Student: The target is an RNA-binding S4 domain-containing protein from Gammaproteobacteria: MAQNTNVTITGEYIELNKLLKFESLVDSGGHAKQVIADGLVFVNGEVATQTRKKIINGDVVEFNGEYLRIHAN

The starting antibody Fv, numbered sequentially along each chain, is: VH: QVQLQQSGAEVKKPGESLKISCEASGYTFTFYSIGWVRQMPGKGLEWMGIIRIYNSDTRYSPPFQGQVTITADRSITTAYLEWSSLKASDTAMYYCARSKSYDGASGLDPWGQGTLVTVSS VL: DIQMTQSPDSLAVSLGERATINCESSQTLYFEIFKKYYLAWYQQKPGQPPKLLISWASNRASGVPDRFSGSGSGTSFTLTISSLQAEDVAVYYCQQSGSGTITFGQGTRLEIK

The predicted pose of the binder on its target:
């Protein structure tokens, strides 16, 4: 079964690189940039190529088997 | 050139321990997972398990849980498959393969060349 | 565990003809959270490790010739080789991923008729 984590963000969006770091999926912003550039991160089923892509309510982000469901309050 | 280089063929006796290796090169090792697949002589592919390199999380296929140990050493970009006590039924070809995802969703690519393990009865 | 059954176990196809290999899963491979079919196809030539051909049921891996295509939905999937070449002699495996573990089909041996 895919692992699901619900992530609550406090603003309208979070940048993809910051989301990965905030969820401790990478060690640094540099690692976040690298994994995104390498095509290892998917947003809503499609590879994400923009390091600072705006991730909003309802988005699903996947990296290395971790699935993040985004919820804005 | 992304490459997985496996250790050489092994001939062992039942009850002996064994640790085979899978050395990765040409990519950032910690961004990926490494899986292991068994192929018994003349048979199909069997999933054994996987390690997420970044945090060393491991998951085993049920028949292999408690039968083998999957580890990795990030400092030499190498994954391992280990038996504490081999059985004759462990005679097989063993492949490592890289995965973008710990769940294998993107498929396995590339594969190592394989390590033939022969355990004489 | 999701069981994967391939058919036929073996087939012989003339050069230039279409080869079709089927894979049936015991449960749907559609995963709603990501809206993808978690199915892959591999080719294993004699004496070689497997090679990824198709991921997510229909996405060709880099470097895989256009004659290879994947299709299907739910529990039923097909690998098609539109015009068989001599180098396509191999055993083909389907693979599911996302049920908590990976499972391979038993394999289909493809030969030249």
């Amino acid at each position: 079964m895919a692992q699901n984590t619900n992530v609550t963000i406090t603003g309208e969006y979070i940048e993809l690189n910051k989301l990965l770091k905030f969820e401790s999926l990478v060690d640094s912003g540099g690692h976040a940039k690298q994994v995104i550039a390498d095509g290892l991160v998917f947003v809503n089923g499609e590879v994400a190529t923009q390091t600072r892509k705006k991730i909003i309510n309802g988005d699903v982000v996947e990296f290395n088997g971790e699935y993040l469901r985004i919820h804005a309050n | 050139q992304v490459q997985l280089q496996q250790s050489g063929a092994e001939v062992k006796k039942p009850g002996e321990s064994l640790k085979i290796s899978c050395e990765a090169s040409g990519y950032t090792f910690t961004f990926y997972s490494i899986g292991w697949v068994r192929q018994m002589p003349g048979k199909g592919l069997e999933w054994m398990g996987i390690i997420r390199i970044y945090n060393s999380d491991t998951r085993y296929s049920p028949p292999f849980q408690g039968q083998v140990t999957i580890t990795a050493d990030r400092s030499i970009t190498t994954a391992y498959l280990e038996w504490s006590s081999l059985k004759a039924s462990d005679t097989a070809m063993y492949y490592c393969a890289r995965s973008k995802s710990y769940d294998g969703a993107s498929g396995l690519d590339p594969w190592g060349q394989g390590t033939l393990v022969t355990v004489s009865s | 565990d999701i069981q994967m059954t391939q058919s036929p176990d073996s087939l012989a196809v003339s050069l230039g003809e279409r080869a079709t290999i089927n894979c049936e899963s015991s449960q749907t491979l559609y995963f709603e959270i990501f809206k993808k079919y978690y199915l892959a196809w591999y080719q294993q030539k004699p004496g070689q490790p497997p090679k990824l051909l198709i991921s997510w049921a229909s996405n060709r891996a880099s470097g895989v010739p256009d004659r290879f295509s994947g299709s299907g939905s739910g529990t039923s999937f097909t690998l098609t080789i539109s015009s068989l070449q001599a180098e396509d002699v191999a055993v083909y495996y389907c693979q599911q991923s996302g049920s908590g573990t990976i499972t391979f089909g038993q394999g289909t041996r493809l030969e030249i008729k």

Tutor: Every effect described here comes from a computer's rating of a predicted interface, so neither structures nor outcomes are measured.

Student: What does heavy-chain A105S do in CDR-H3, where the alanine only grazes target Y67?

Tutor: Computed binding goes up, and this becomes the parent sequence. The serine also just grazes Y67. Elsewhere, heavy-chain D103 is no longer close to the like-charged target E62, but heavy-chain D57 nears target E66 and heavy-chain Y54 loses its packing against target D27. These mixed shifts don't clearly explain the gain.

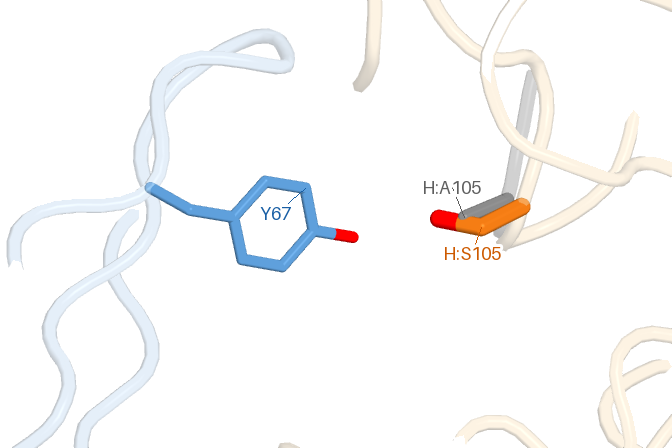
Heavy-chain A105S beside target Y67, with the old side chain gray, the new one orange and target residues blue. In every panel, a dashed line is a polar contact in that particular model; the text goes by what most predictions agree on, which may be fewer bonds.

Student: What about heavy-chain S33G+S101N? S33 in CDR-H1 hydrogen-bonds to target N64, and S101 in CDR-H3 to target E62 and the G65 backbone.

Tutor: The design ranks far lower, with no reliable placement on the target. Losing the serines' hydrogen bonds may be the cause, but neither mutation can be blamed alone.

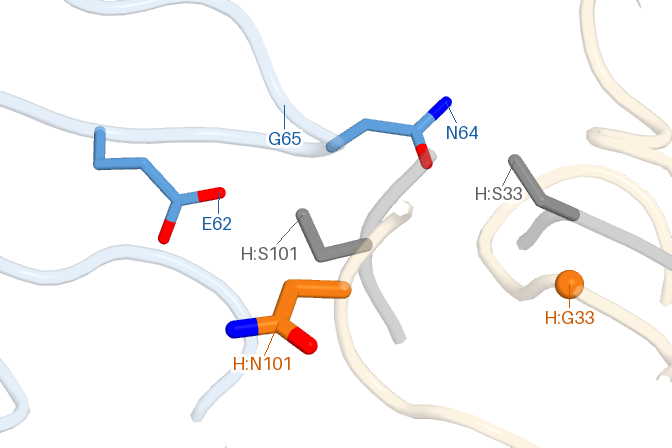
Heavy-chain S33G+S101N with target E62, N64 and G65.

Student: And heavy-chain G104S, at a CDR-H3 position with no lasting target contact?

Tutor: Predicted affinity is about the same, so the glycine stays. The serine finds no partner either, and the contact shifts elsewhere appear to matter little.

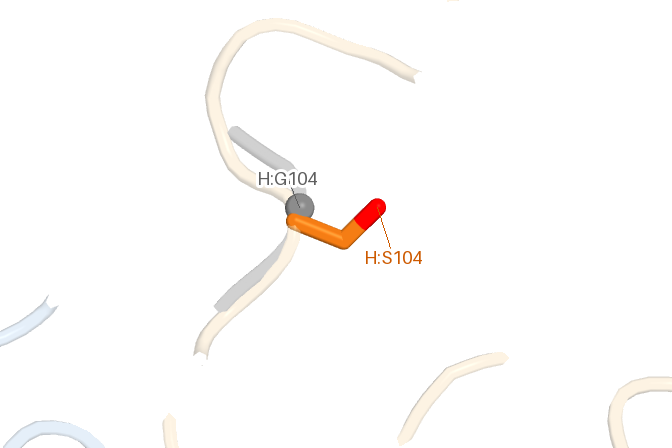
Heavy-chain G104S, with no target residue near enough to draw.

Student: Heavy-chain R59 in CDR-H2 brushes target M1. How does R59K fare?

Tutor: It ranks about level with the parent sequence and isn't kept. Lysine preserves the charge and loses that faint contact, which probably contributes little.

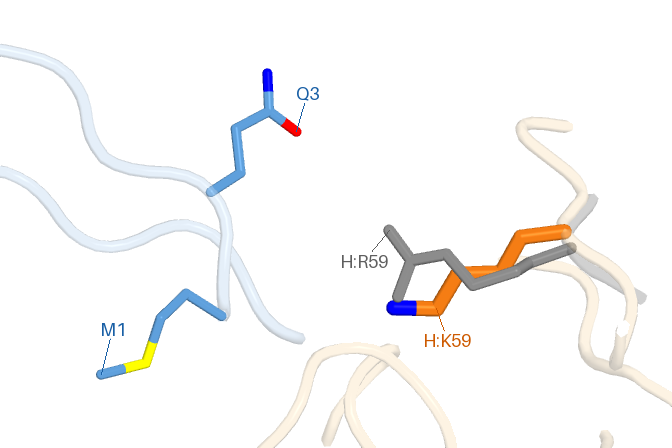
Heavy-chain R59K with target M1 and Q3.

Student: What happens with heavy-chain F31L in CDR-H1?

Tutor: The phenylalanine rests against H31, Q34 and V35 on a target helix and against nearby L40, while its backbone hydrogen-bonds to target N64. With leucine, computed binding goes down sharply, and the model finds no dependable arrangement. Leucine is hydrophobic too, but probably cannot cover this patch as a broad, flat ring does.

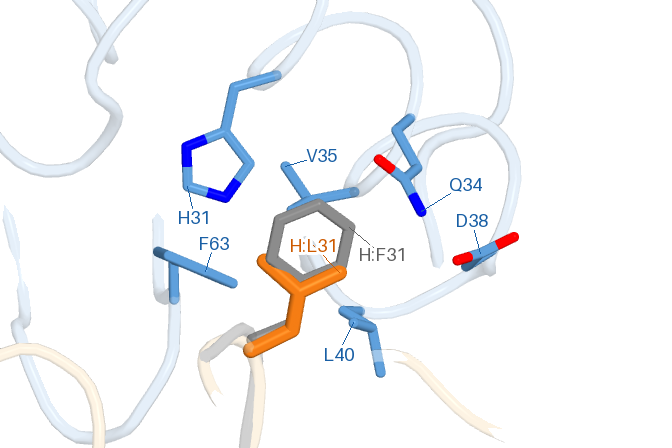
Heavy-chain F31L with target H31, Q34, V35, D38, L40 and F63.

Student: Heavy-chain F31Y puts a different ring against that patch. How does it compare?

Tutor: It is expected to be a weaker binder. Tyrosine keeps the packing and the backbone bond, while heavy-chain D103 moves close to target E62. The added hydroxyl may be costly to bury without a partner, though the contacts don't settle this.

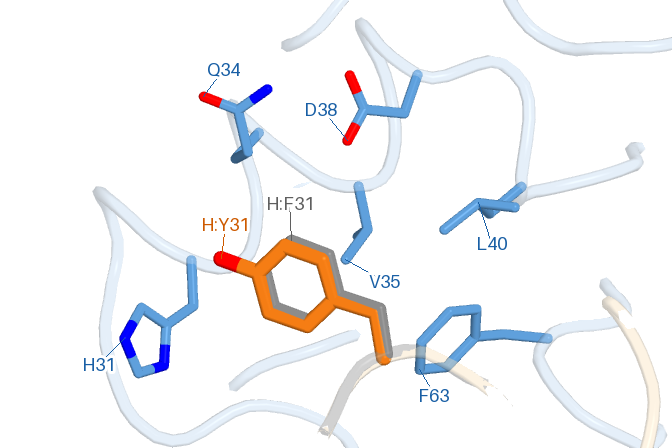
Heavy-chain F31Y with target H31, Q34, V35, D38, L40 and F63.

Student: And heavy-chain F31H, on the same helix?

Tutor: That ranks far worse. The histidine packs against the same residues and hydrogen-bonds to the target's own H31, but the backbone bond to target N64 is gone. A smaller, more polar ring seems a poor match for target V35 and L40, even with a new hydrogen bond.

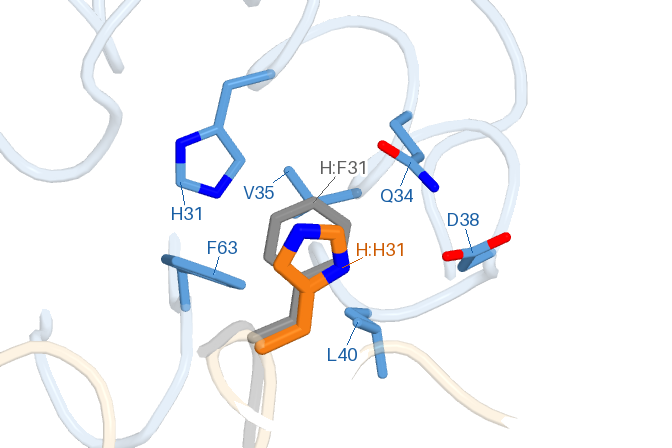
Heavy-chain F31H with target H31, Q34, V35, D38, L40 and F63.

Student: Heavy-chain K100 in CDR-H3 lies against target L40. What does K100R do?

Tutor: Predicted affinity increases, and K100R joins A105S in the parent sequence. Arginine keeps the L40 packing, hydrogen-bonds to that residue's backbone, reaches target F42 and forms a salt bridge with target E62. Heavy-chain S101 also settles against target N64. Arginine's longer reach and flat, charged tip likely let it serve several partners at once, and may offset heavy-chain D103 being near E62 again.

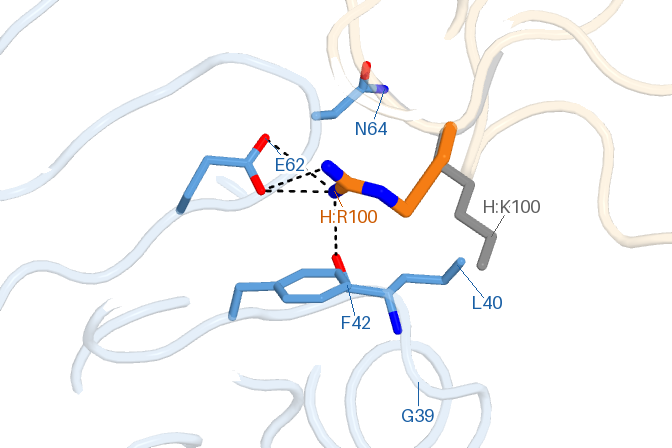
Heavy-chain K100R with target G39, L40, F42, E62 and N64.

Student: What about light-chain Y30F in CDR-L1, where the tyrosine makes no steady target contact?

Tutor: The ranking hardly moves, so Y30 stays. Phenylalanine doesn't engage the target either, suggesting the hydroxyl has no role at the interface.

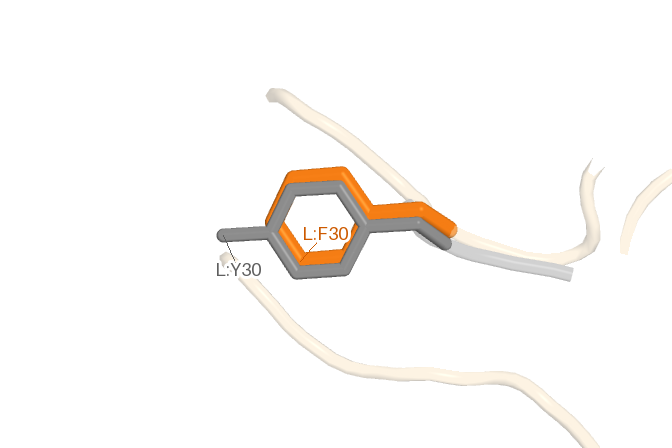
Light-chain Y30F, with no target residue close enough to show.

Student: Light-chain S58 in CDR-L2 also sits off the target. Does S58K change anything?

Tutor: Computed binding is essentially unchanged, and the parent sequence stands. The lysine gains no stable contact, so its charge presumably has nothing to pair with.

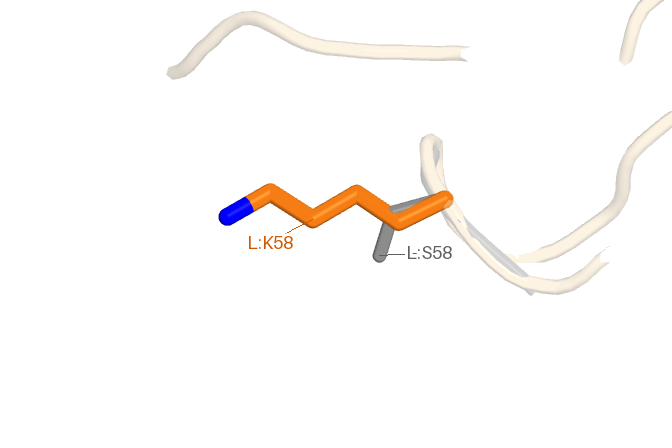
Light-chain S58K, with no target residue within drawing range.

Student: How about heavy-chain S101T? The serine now packs against target N64 as well as bonding to E62 and the G65 backbone.

Tutor: The design ranks lower. Threonine packs against N64 and G65 but makes neither hydrogen bond. Heavy-chain D103 also loses its bond to target Y67, although heavy-chain Y102 gains a backbone-to-backbone bond with N64. The extra methyl group may keep the hydroxyl from sitting where serine's does.

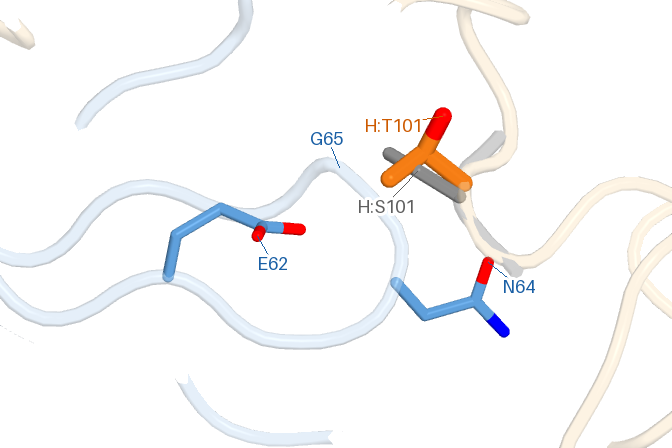
Heavy-chain S101T with target E62, N64 and G65.

Student: Light-chain I33 in CDR-L1 leans on Y67 and R69 of a target strand. What comes of I33Y?

Tutor: Predicted affinity decreases steeply, and the complex has no trustworthy pose. The ring may be too bulky for this spot, but there are no new contacts to check that against.

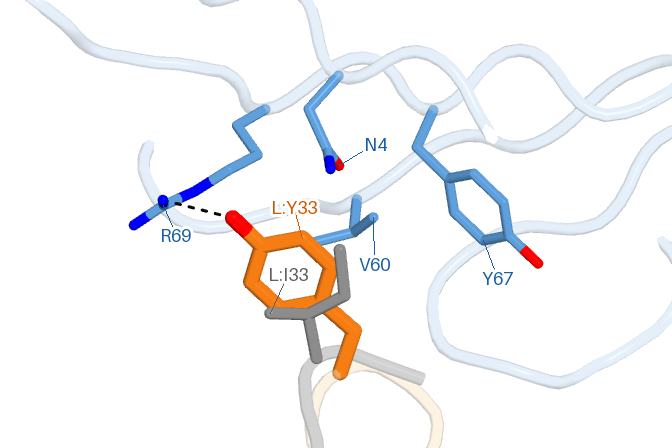
Light-chain I33Y with target N4, V60, Y67 and R69.

Student: Back at the target's helix and L40, how does heavy-chain F31M do?

Tutor: It ranks far below the parent sequence, without a convincing docked structure. A flexible methionine probably cannot supply the ring's rigid packing surface.

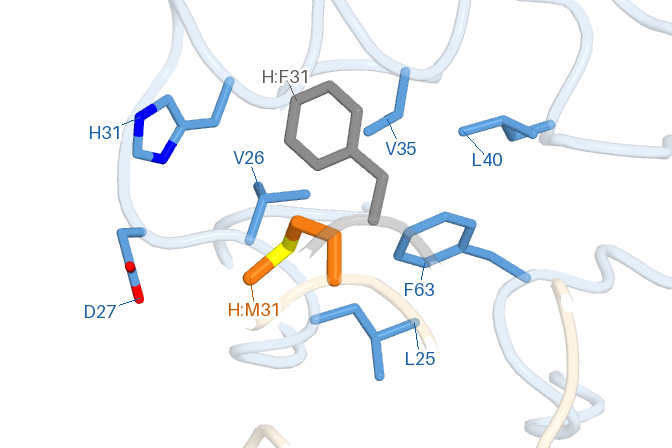
Heavy-chain F31M with target L25, V26, D27, H31, V35, L40 and F63.

Student: And heavy-chain F31I, with a branched side chain against that patch?

Tutor: It is expected to be a much weaker binder, again with no reliable pose. Taken together, the substitutions suggest this site needs both an aromatic shape and a nonpolar surface.

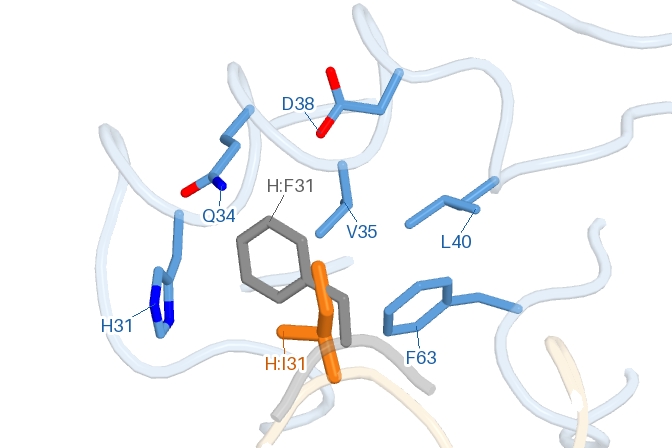
Heavy-chain F31I with target H31, Q34, V35, D38, L40 and F63.

Student: What does heavy-chain S101R do, where the serine bonds to the acidic target E62 and the G65 backbone?

Tutor: Computed binding goes down a long way, and the model cannot place the antibody with confidence. Despite the complementary charge, arginine is probably too large. As with threonine, this suggests a tight site suited to serine.

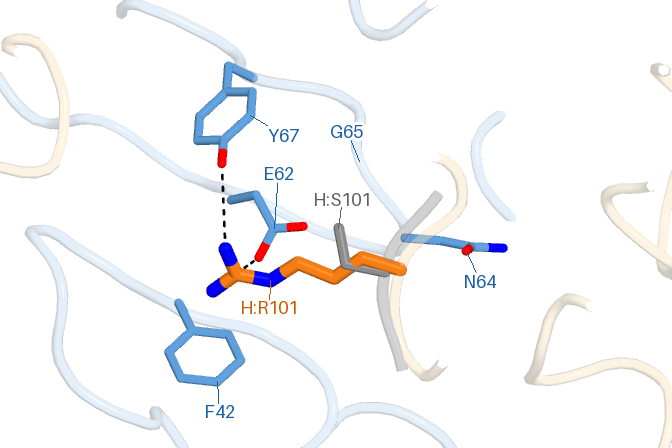
Heavy-chain S101R with target F42, E62, N64, G65 and Y67.

Student: What about heavy-chain Y54R + light-chain I33L? Y54 in CDR-H2 packs against target L25, and I33 against target Y67 and R69.

Tutor: The pair ranks better and becomes the parent sequence. R54 lies along target L25, V26 and D27, hydrogen-bonds to the S24 and L25 backbones, and forms salt bridges with D27 and E66. L33 keeps target R69 and trades Y67 for N4 and V60. Heavy-chain F31 loses its backbone bond to target N64, while heavy-chain D57 is no longer near E66. Arginine plausibly suits these acids and backbone carbonyls, and leucine may fit the strand surface well, but neither is tried alone, so the credit can't be divided.

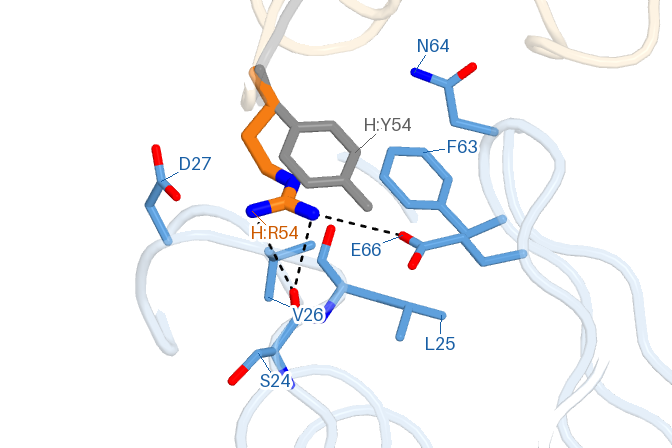
Heavy-chain Y54R with target S24, L25, V26, D27, F63, N64 and E66.

Student: Which design is best overall?

Tutor: The one carrying heavy-chain Y54R+K100R+A105S and light-chain I33L. It ranks far higher than the start and has a confidently predicted interface: VH: QVQLQQSGAEVKKPGESLKISCEASGYTFTFYSIGWVRQMPGKGLEWMGIIRIRNSDTRYSPPFQGQVTITADRSITTAYLEWSSLKASDTAMYYCARSRSYDGSSGLDPWGQGTLVTVSS VL: DIQMTQSPDSLAVSLGERATINCESSQTLYFELFKKYYLAWYQQKPGQPPKLLISWASNRASGVPDRFSGSGSGTSFTLTISSLQAEDVAVYYCQQSGSGTITFGQGTRLEIK

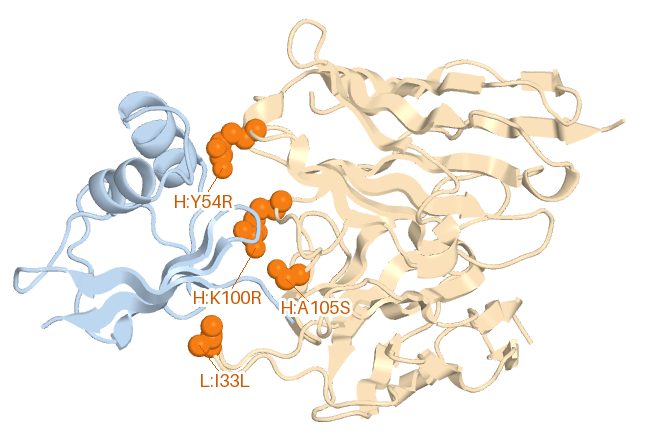
The whole final complex, with the target pale blue, the binder pale orange and side chains that differ from the start as orange spheres.

Student: So what does this target want from a binder?

Tutor: The predictions favor phenylalanine at heavy-chain 31, covering target H31, Q34, V35 and L40, and serine at heavy-chain 101, bonding to target E62 and G65. They favor arginine where it can reach both acids and backbone: at heavy-chain 100 for target E62 and L40, and probably at heavy-chain 54 for target D27, E66 and the S24–L25 backbone. Serine is preferred to alanine at heavy-chain 105, for unclear reasons.

Around these, heavy-chain S33, R52 and Y102 hydrogen-bond to target N64, and heavy-chain R74 pairs with target D27. Light-chain F34 and W56 pack against target F42, beside an aliphatic side chain at light-chain 33 on the target's strands.

The predictions argue against nonaromatic or more polar replacements at heavy-chain 31, larger side chains at heavy-chain 101, and tyrosine at light-chain 33. The mutations tried at heavy-chain 59 and 104 and light-chain 30 and 58, which have little or no target contact, make almost no computed difference.